# Matching charge and shape on a histidine kinase N-terminal domain

A surface that mixes charged and nonpolar groups poses a chemical problem: a binder must cover the hydrophobic side chains without stranding the neighbouring charges away from water. This problem arises on the helices of a histidine kinase N-terminal domain-containing protein from Carnobacterium, approached here with a 63-residue minibinder. All structures are computed, and every judgement of binding is a prediction from the modelled interface rather than a measurement.

Target sequence, possibly one domain of the protein: MNQKIYDYLKKHDLEFIDYWVNEYYIHSNEHTLRASEKDYLIEYRKECLFLFQASLDTQMKKTNLSDICQGIGEDRAAMSTPFKEVYFNFFEYSKAMLEFLIQHKKEEKIAVSYEELLEYMLLVRKHETENSYAIYSGYMDYTFKAVL

Starting binder: MKTSEQILREVAGKLSDEQAYEAYTRYWALRKALMPKGGEPTPEFSRKFEELLAELEELVAAQ

The two are predicted to dock like this:
Amino acid sequence: MNQKIYDYLKKHDLEFIDYWVNEYYIHSNEHTLRASEKDYLIEYRKECLFLFQASLDTQMKKTNLSDICQGIGEDRAAMSTPFKEVYFNFFEYSKAMLEFLIQHKKEEKIAVSYEELLEYMLLVRKHETENSYAIYSGYMDYTFKAVL
Amino acid sequence: MKTSEQILREVAGKLSDEQAYEAYTRYWALRKALMPKGGEPTPEFSRKFEELLAELEELVAAQ
């Protein structure tokens, strides 16, 4: 685990979440589906901040988010979010994180090599594999229960 | 009908970022302890969730 990148993301968590929301999520079909709901974007941002902070804590504590991710999947199914949107938004998030870190490296705000960024993103990818499986499992569990 | 997660998200949206983080932390701890994977809310979960909501609404009102 790269301590410089971890500390940077923890310090700049609000800035990263605002980047994700403003540059990615606001353009998503999921946001389009929810755009008429009062305060949904504010509510979504706070959920994202919690999940991001919790995911960083799992790196330090060597824990996982599987129970939370399962519940997130169930919630999205209960909200009738199309599975496609849940699937794509999850992977766009890691793309946004890498872009954020690359931009901040190019602006000399963080002193790390591209090799360090890639190694950190491989760690992130490992956690994302586990978390996405849990999200999809929760989504499918809810969907099958609602049908049966 | 709104899920417990939807209800929490709406209340947390009215809180500061720091208070919202704590609300979500308490919610997921409660859910892990009292709600079976993929199951219906239990009466005990529902009672504890209502207690959490009452506390959060007091925080909202105090702003």

Mutations are always in the binder. Each mutant is made from, and compared with, the parent sequence, meaning the best design up to that point.

## 1. G13A and Y21R

Gly13, in the binder's first helix, hydrogen-bonds through its backbone to target Lys46, while Tyr21, in the second, rests against target Phe50 and Gln53. The predicted binding verdict for G13A with Y21R is an improvement, and this mutant becomes the parent sequence.

Ala13 exchanges the hydrogen bond for contact with target Glu43. Arg21 leaves Phe50, keeps Gln53 and forms a salt bridge to target Asp57, although it also approaches the positive target Lys10. The new ion pair and alanine's preference for helices could each contribute.

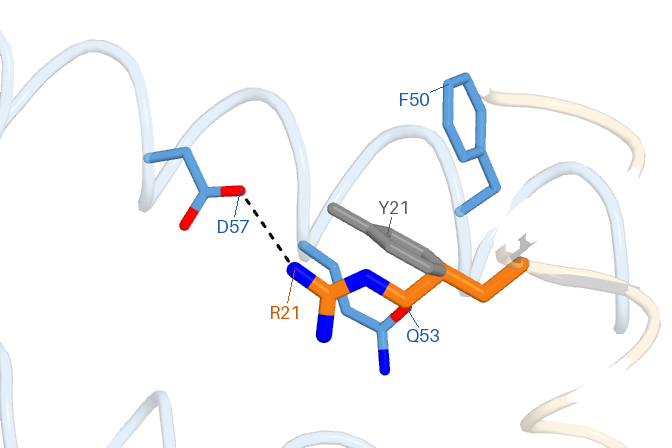
Y21R beside target Phe50, Gln53 and Asp57, with the old side chain in gray, the new one in orange and target residues in blue. Here and below, any dashes link polar atoms that lie close in one sampled model; the discussion ignores those that don't recur across predictions.

## 2. E5S and W28F

Glu5, in the first helix, lies against the like-charged target Asp75, and Trp28, in the second, covers target Phe50, Ile68 and Gly71. The combined change is predicted to be roughly neutral for binding, so the parent sequence stands.

Ser5 touches Asp75 without repelling it. Phe28 keeps Phe50 and Ile68 and trades Gly71 for Ile72, while binder Lys32 pairs with target Asp67. A smaller aromatic ring seems acceptable, though a gain at one position could mask a loss at the other.

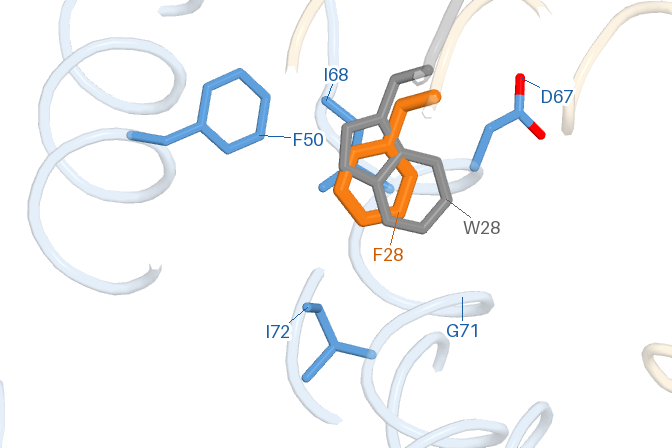
W28F with target Phe50, Asp67, Ile68, Gly71 and Ile72.

## 3. Y24F

Tyr24, in the second helix, lies against target Glu47 and Phe50. Carrying Y24F, the modelled complex appears about as stable as that of the parent sequence, which is retained.

Phe24 preserves these contacts and adds target Lys46, and binder Thr3 gains a hydrogen bond to target Asp75. The tyrosine hydroxyl appears dispensable, suggesting that the ring does the work.

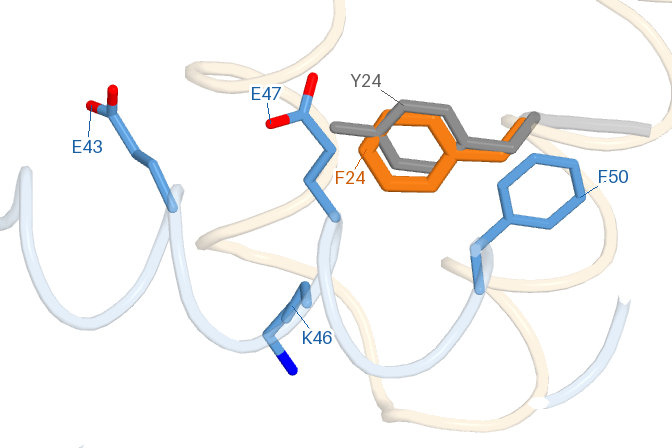
Y24F with target Glu43, Lys46, Glu47 and Phe50.

## 4. T3V and K32Q

Thr3, near the binder's N terminus, grazes target Asp75 and Ala78, and Lys32, in the second helix, just reaches target Asp67. With T3V and K32Q installed, the design is expected to be an inferior binder, and it is set aside.

Val3 remains marginal, while Gln32 settles against Asp67. The contacts do not explain the decline, though losing a hydroxyl and a positive charge near target acids may matter.

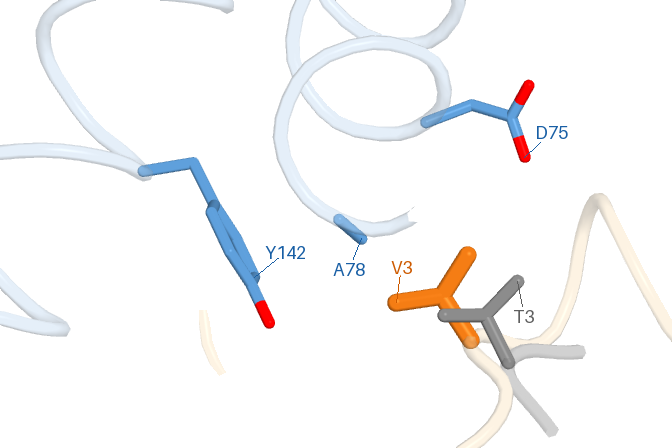
T3V with target Asp75, Ala78 and Tyr142.

## 5. R9H

Arg9, in the first helix, touches target Glu43 and forms salt bridges to Glu47 and Asp75, with the like-charged Arg76 nearby. The computed verdict on R9H is much worse binding, leaving the parent sequence in place.

The mutant has no reliable binding geometry. Histidine is shorter than arginine and mostly uncharged at neutral pH, so it probably cannot span this acidic cluster.

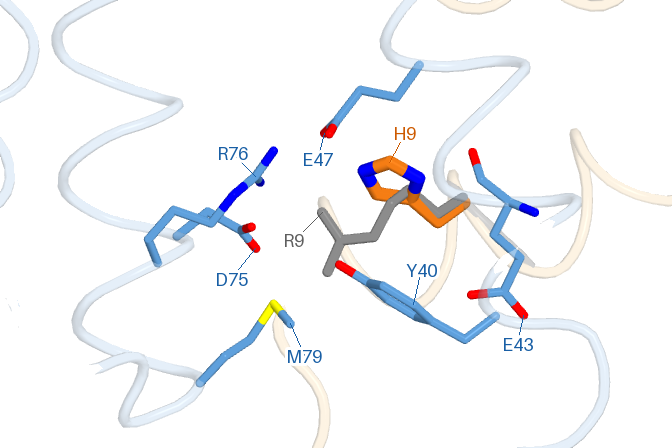
R9H overlaid on the parent's pose, with target Glu43, Glu47, Asp75 and Arg76.

## 6. D17P

Asp17, at the start of the second helix, forms salt bridges to target Arg45 and Lys46 and touches Leu49. The D17P change is predicted to hurt binding severely and is not kept.

The binder cannot be placed with confidence. Proline removes the carboxylate that pairs with the basic patch, and its ring may also constrain the backbone unfavourably.

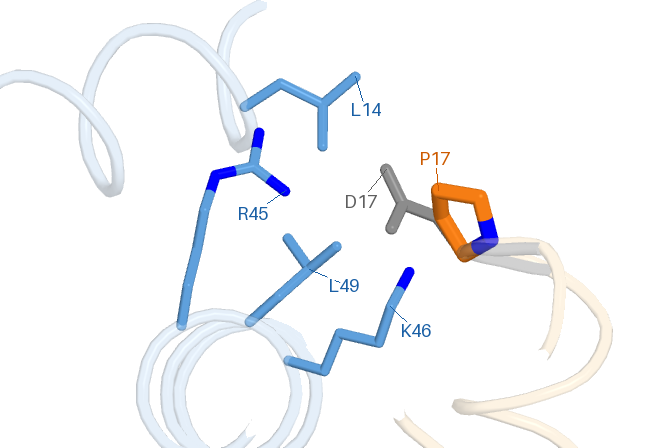
D17P overlaid on the parent's pose, with target Arg45, Lys46 and Leu49.

## 7. Y24I

This mutation replaces the ring that meets target Glu47 and Phe50 with a branched aliphatic group. With Y24I, the computed complex looks far less stable than the parent's, so Tyr24 stays.

No dependable pose emerges. Since phenylalanine is tolerated, hydrophobicity alone seems insufficient: isoleucine probably lacks the reach and flat face that suit target Phe50.

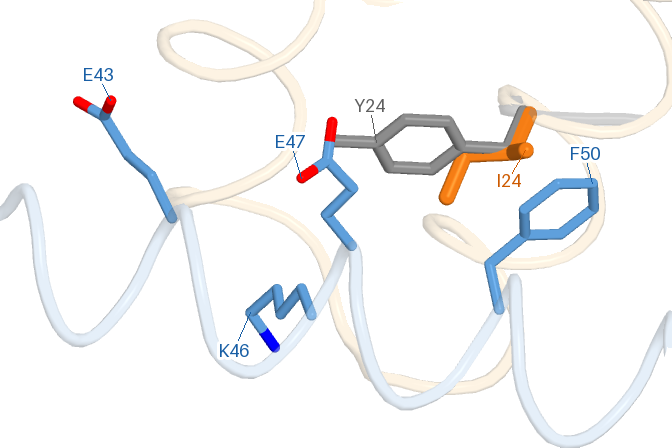
Y24I overlaid on the parent's pose, with target Lys46, Glu47 and Phe50.

## 8. E10K

Glu10, in the first helix, sits close to the like-charged target Glu43. Once E10K is installed, the design is expected to be a roughly equivalent binder, and the parent sequence is unchanged.

Lys10 does form a salt bridge with Glu43. If the pair is exposed to solvent, screening and the cost of ordering a flexible lysine could cancel the benefit.

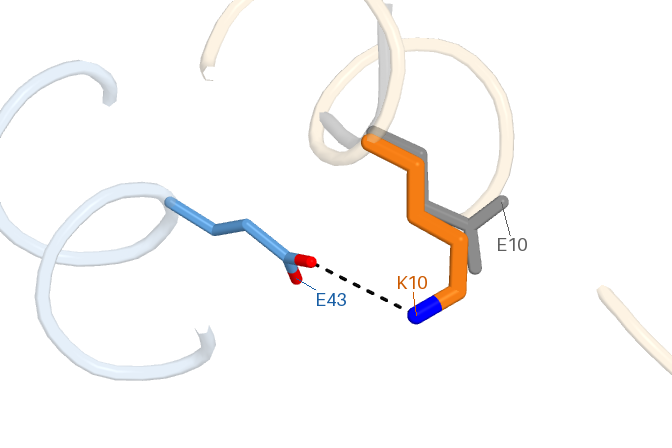
E10K with target Glu43.

## 9. D17E

D17E lengthens, by one methylene, the acid that engages target Arg45, Lys46 and Leu49. The predicted verdict is that binding worsens greatly, and Asp17 is retained.

Glu17 keeps the Arg45 salt bridge but loses Lys46 and Leu49. The backbones of binder Ala12 and Ala13 now hydrogen-bond to Lys46, and binder Arg21 parts from target Asp57. Charge alone is apparently not enough, since the longer side chain seems to disturb the surrounding fit.

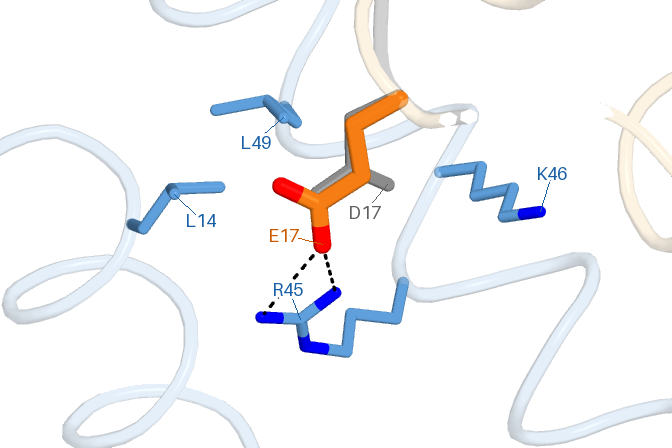
D17E with target Arg45, Lys46 and Leu49.

## 10. D17Y and W28L

Asp17 meets the basic patch at target Arg45 and Lys46, while Trp28 covers target Phe50, Ile68 and Gly71. Changing both is predicted to hurt binding badly, and neither mutation is carried forward.

The pose becomes uncertain. Earlier substitutions make the loss of Asp17 a plausible cause, but the smaller Leu28 may contribute too.

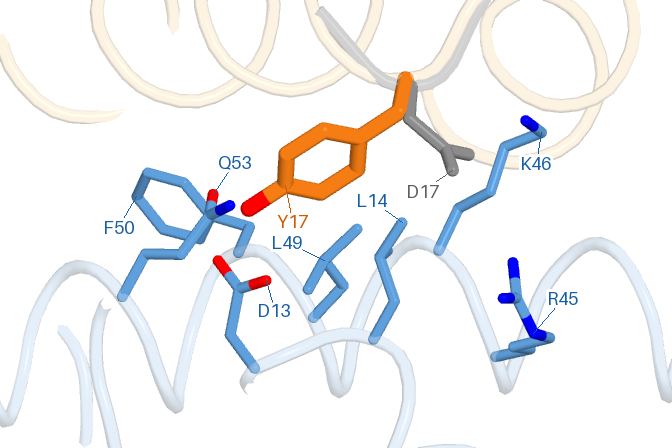
D17Y overlaid on the parent's pose, with target Arg45, Lys46, Leu49 and their neighbours.

## 11. S16H and Y24R

Ser16, in the loop between the first and second helices, only brushes target Lys46, whereas Tyr24 sits against target Glu47 and Phe50. Carrying S16H and Y24R, the modelled complex appears far less stable, and the parent sequence stands.

No trustworthy arrangement is found. Arginine might suit Glu47, but it would replace a ring with a charge beside Phe50 and Lys46. The effect of His16 cannot be separated from this.

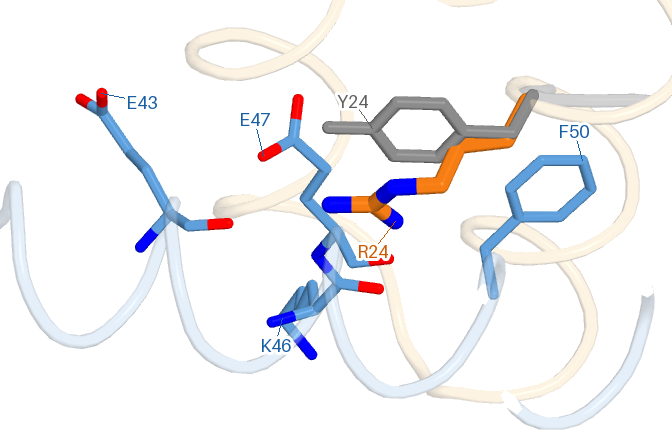
Y24R overlaid on the parent's pose, with target Lys46, Glu47 and Phe50.

## 12. R9Y and W28F

Arg9 bridges target Glu47 and Asp75, and Trp28 occupies the patch around target Phe50 and Ile68. With R9Y and W28F installed, the design is expected to be a greatly inferior binder and is dropped.

Its placement on the target is unresolved. Phe28 is tolerated alongside Ser5, so suspicion falls on Tyr9, which, like histidine, lacks arginine's dependable positive charge.

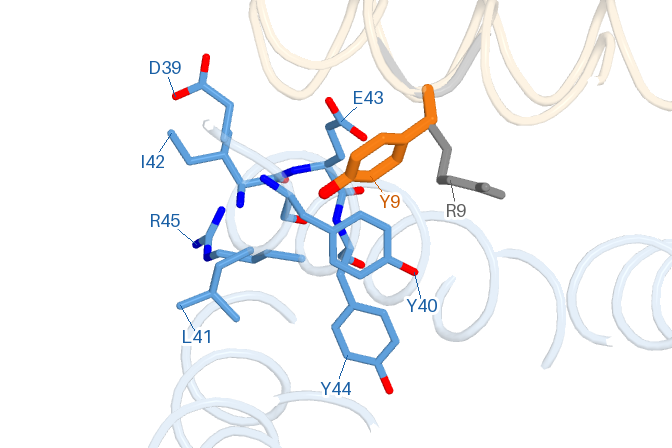
R9Y overlaid on the parent's pose, with target Tyr40, Glu43 and their neighbours.

## 13. E5Y

Glu5 presses its carboxylate close to that of target Asp75. The computed verdict on E5Y is improved binding, and this mutant becomes the parent sequence.

Tyr5 hydrogen-bonds to target Glu47 and lies against Ile72 and Asp75. Binder Arg9 adds a salt bridge to target Glu43, and binder Ala13 reaches target Ile42. Tyrosine probably does more than relieve repulsion, since its ring covers nonpolar surface while its hydroxyl satisfies an acid.

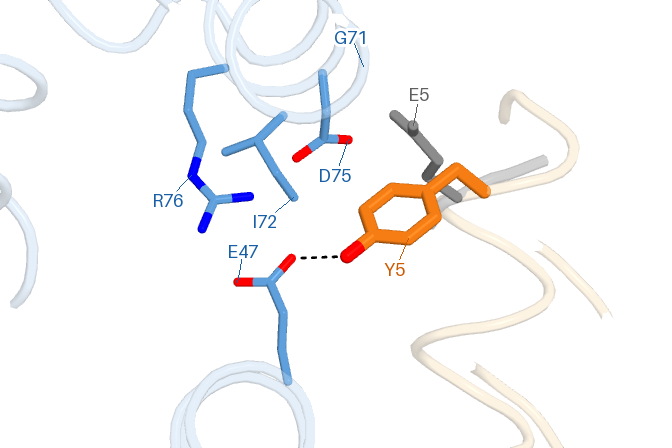
E5Y with target Glu47, Ile72 and Asp75.

## 14. Y24F and M35N

Tyr24 touches target Glu47 and Phe50, while Met35, in the loop after the second helix, has no persistent contact with the target. The paired change is predicted to help binding, and both mutations enter the parent sequence.

Phe24 again adds target Lys46, and binder Arg9 fits more closely against target Glu47, while Asn35 also stays off the target. Y24F alone is neutral in the earlier background, so the gain could reflect an indirect effect of Asn35 or cooperation with Tyr5. The contacts do not settle which.

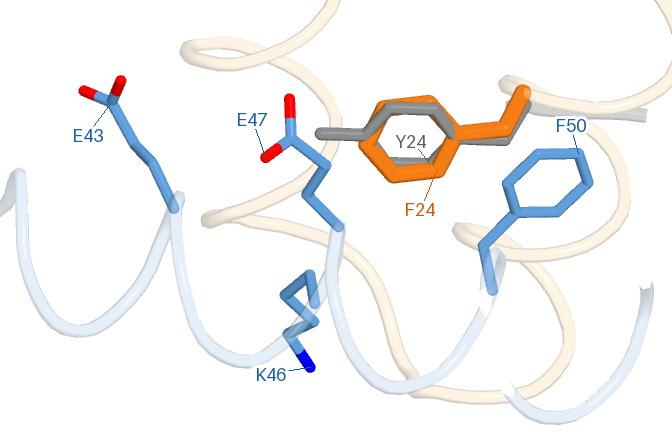
Y24F with target Glu43, Lys46, Glu47 and Phe50.

## 15. T3K and F24R

Thr3 skims target Asp75, and Phe24 contacts target Lys46, Glu47 and Phe50. With T3K and F24R, the computed complex appears less stable than the parent's, so neither is kept.

Lys3 only grazes target Tyr142. Arg24 retains Glu47 and Phe50 but loses Lys46, and binder Arg9 loses its salt bridge to Glu47. Another arginine so close may displace Arg9, although Lys3 could share responsibility.

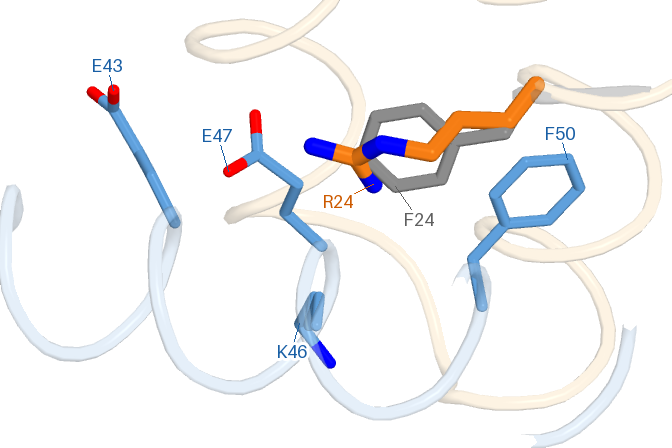
F24R with target Glu43, Lys46, Glu47 and Phe50.

## 16. R31E and K32M

Late in the second helix, Arg31 forms a salt bridge to target Glu74, and Lys32 lightly touches target Asp67. With R31E and K32M installed, the design is expected to be a far inferior binder, and the parent sequence stands.

The model gives no credible pose. Together the mutations remove positive charge and set an acid opposite an acidic helix, so repulsion is likely, though neither is tested alone.

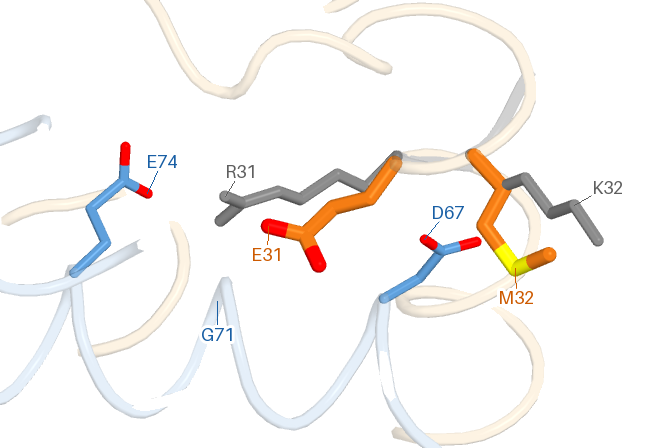
R31E and K32M overlaid on the parent's pose, with target Asp67, Gly71 and Glu74.

## 17. W28L and G38E

Trp28 spans target Phe50, Ile68 and Gly71, and the loop residue Gly38 makes only slight contact with target Glu74. The predicted verdict on W28L with G38E is worse binding, and both are discarded.

Leu28 retains only Ile68, and Glu38 makes no lasting contact. Binder Tyr5 picks up target Ile68 and Gly71, but binder Arg9 loses target Glu47, and binder Gly39 loses its backbone hydrogen bond to Glu74. Leucine may underfill the hydrophobic patch, while glutamate may push the loop away from Glu74.

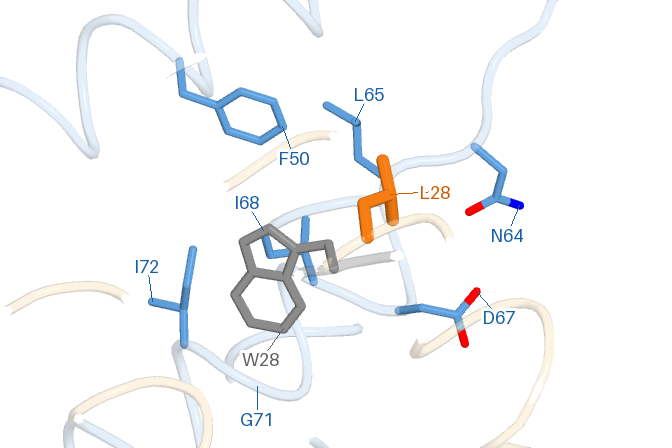
W28L with target Phe50, Ile68, Gly71 and Ile72.

## 18. Y5D and D17Y

Tyr5 hydrogen-bonds to target Glu47 and touches Ile72 and Asp75, while Asp17 pairs with target Lys46 and touches Leu49. The double change is predicted to hurt binding severely and is rejected.

The binder adopts a different pose, in which neither new residue keeps steady contact with the target. In the original pose, Asp5 would face acids and Tyr17 would leave the basic patch without its counter-charge, so either could drive the move.

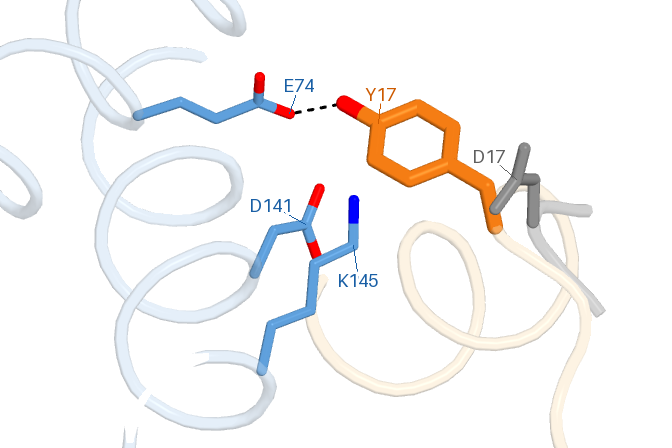
D17Y with the parent binder overlaid on the mutant's pose, beside target Glu74, Asp141 and Lys145.

## What the target wants from a binder

The best design overall is mutant 14, which carries E5Y, G13A, Y21R, Y24F and M35N. It is predicted to bind far better than the starting design, through a confidently modelled interface.

Final binder: MKTSYQILREVAAKLSDEQAREAFTRYWALRKALNPKGGEPTPEFSRKFEELLAELEELVAAQ

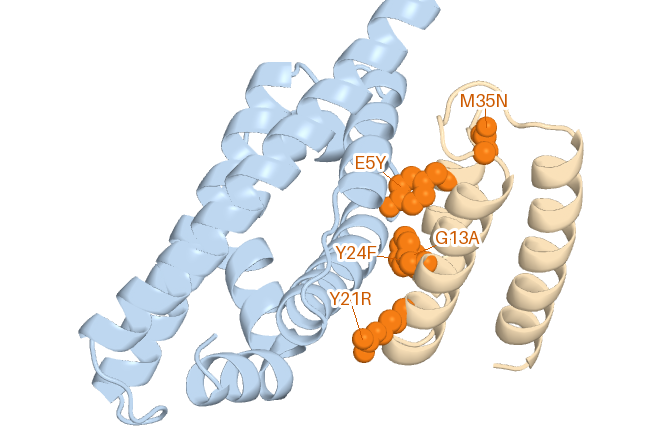
The final complex, with the target in pale blue, the binder in pale orange and side chains that differ from the start as orange spheres.

The predictions favour aromatic residues over the target's hydrophobic patch: phenylalanine or tyrosine at binder position 24, against target Phe50, and tryptophan or perhaps phenylalanine at 28, against Phe50 and Ile68. At position 5 they favour tyrosine, which serves both target Ile72 and Glu47.

Around these rings they favour complementary charges of suitable length. Binder Arg9 engages target Glu43, Glu47 and Asp75, and binder Asp17 pairs with target Lys46; no tested replacement of either is tolerated. Binder Arg21 and Arg31 meet target Asp57 and Glu74, although their value, like that of Ala13 and Asn35, is never isolated. Position 10 accepts either charge.

The predictions disfavour acids facing the target's acidic helix, isoleucine or arginine at 24, and probably leucine at 28. They also warn against assuming that a conservative substitution is safe, since even glutamate at 17 is expected to weaken binding greatly.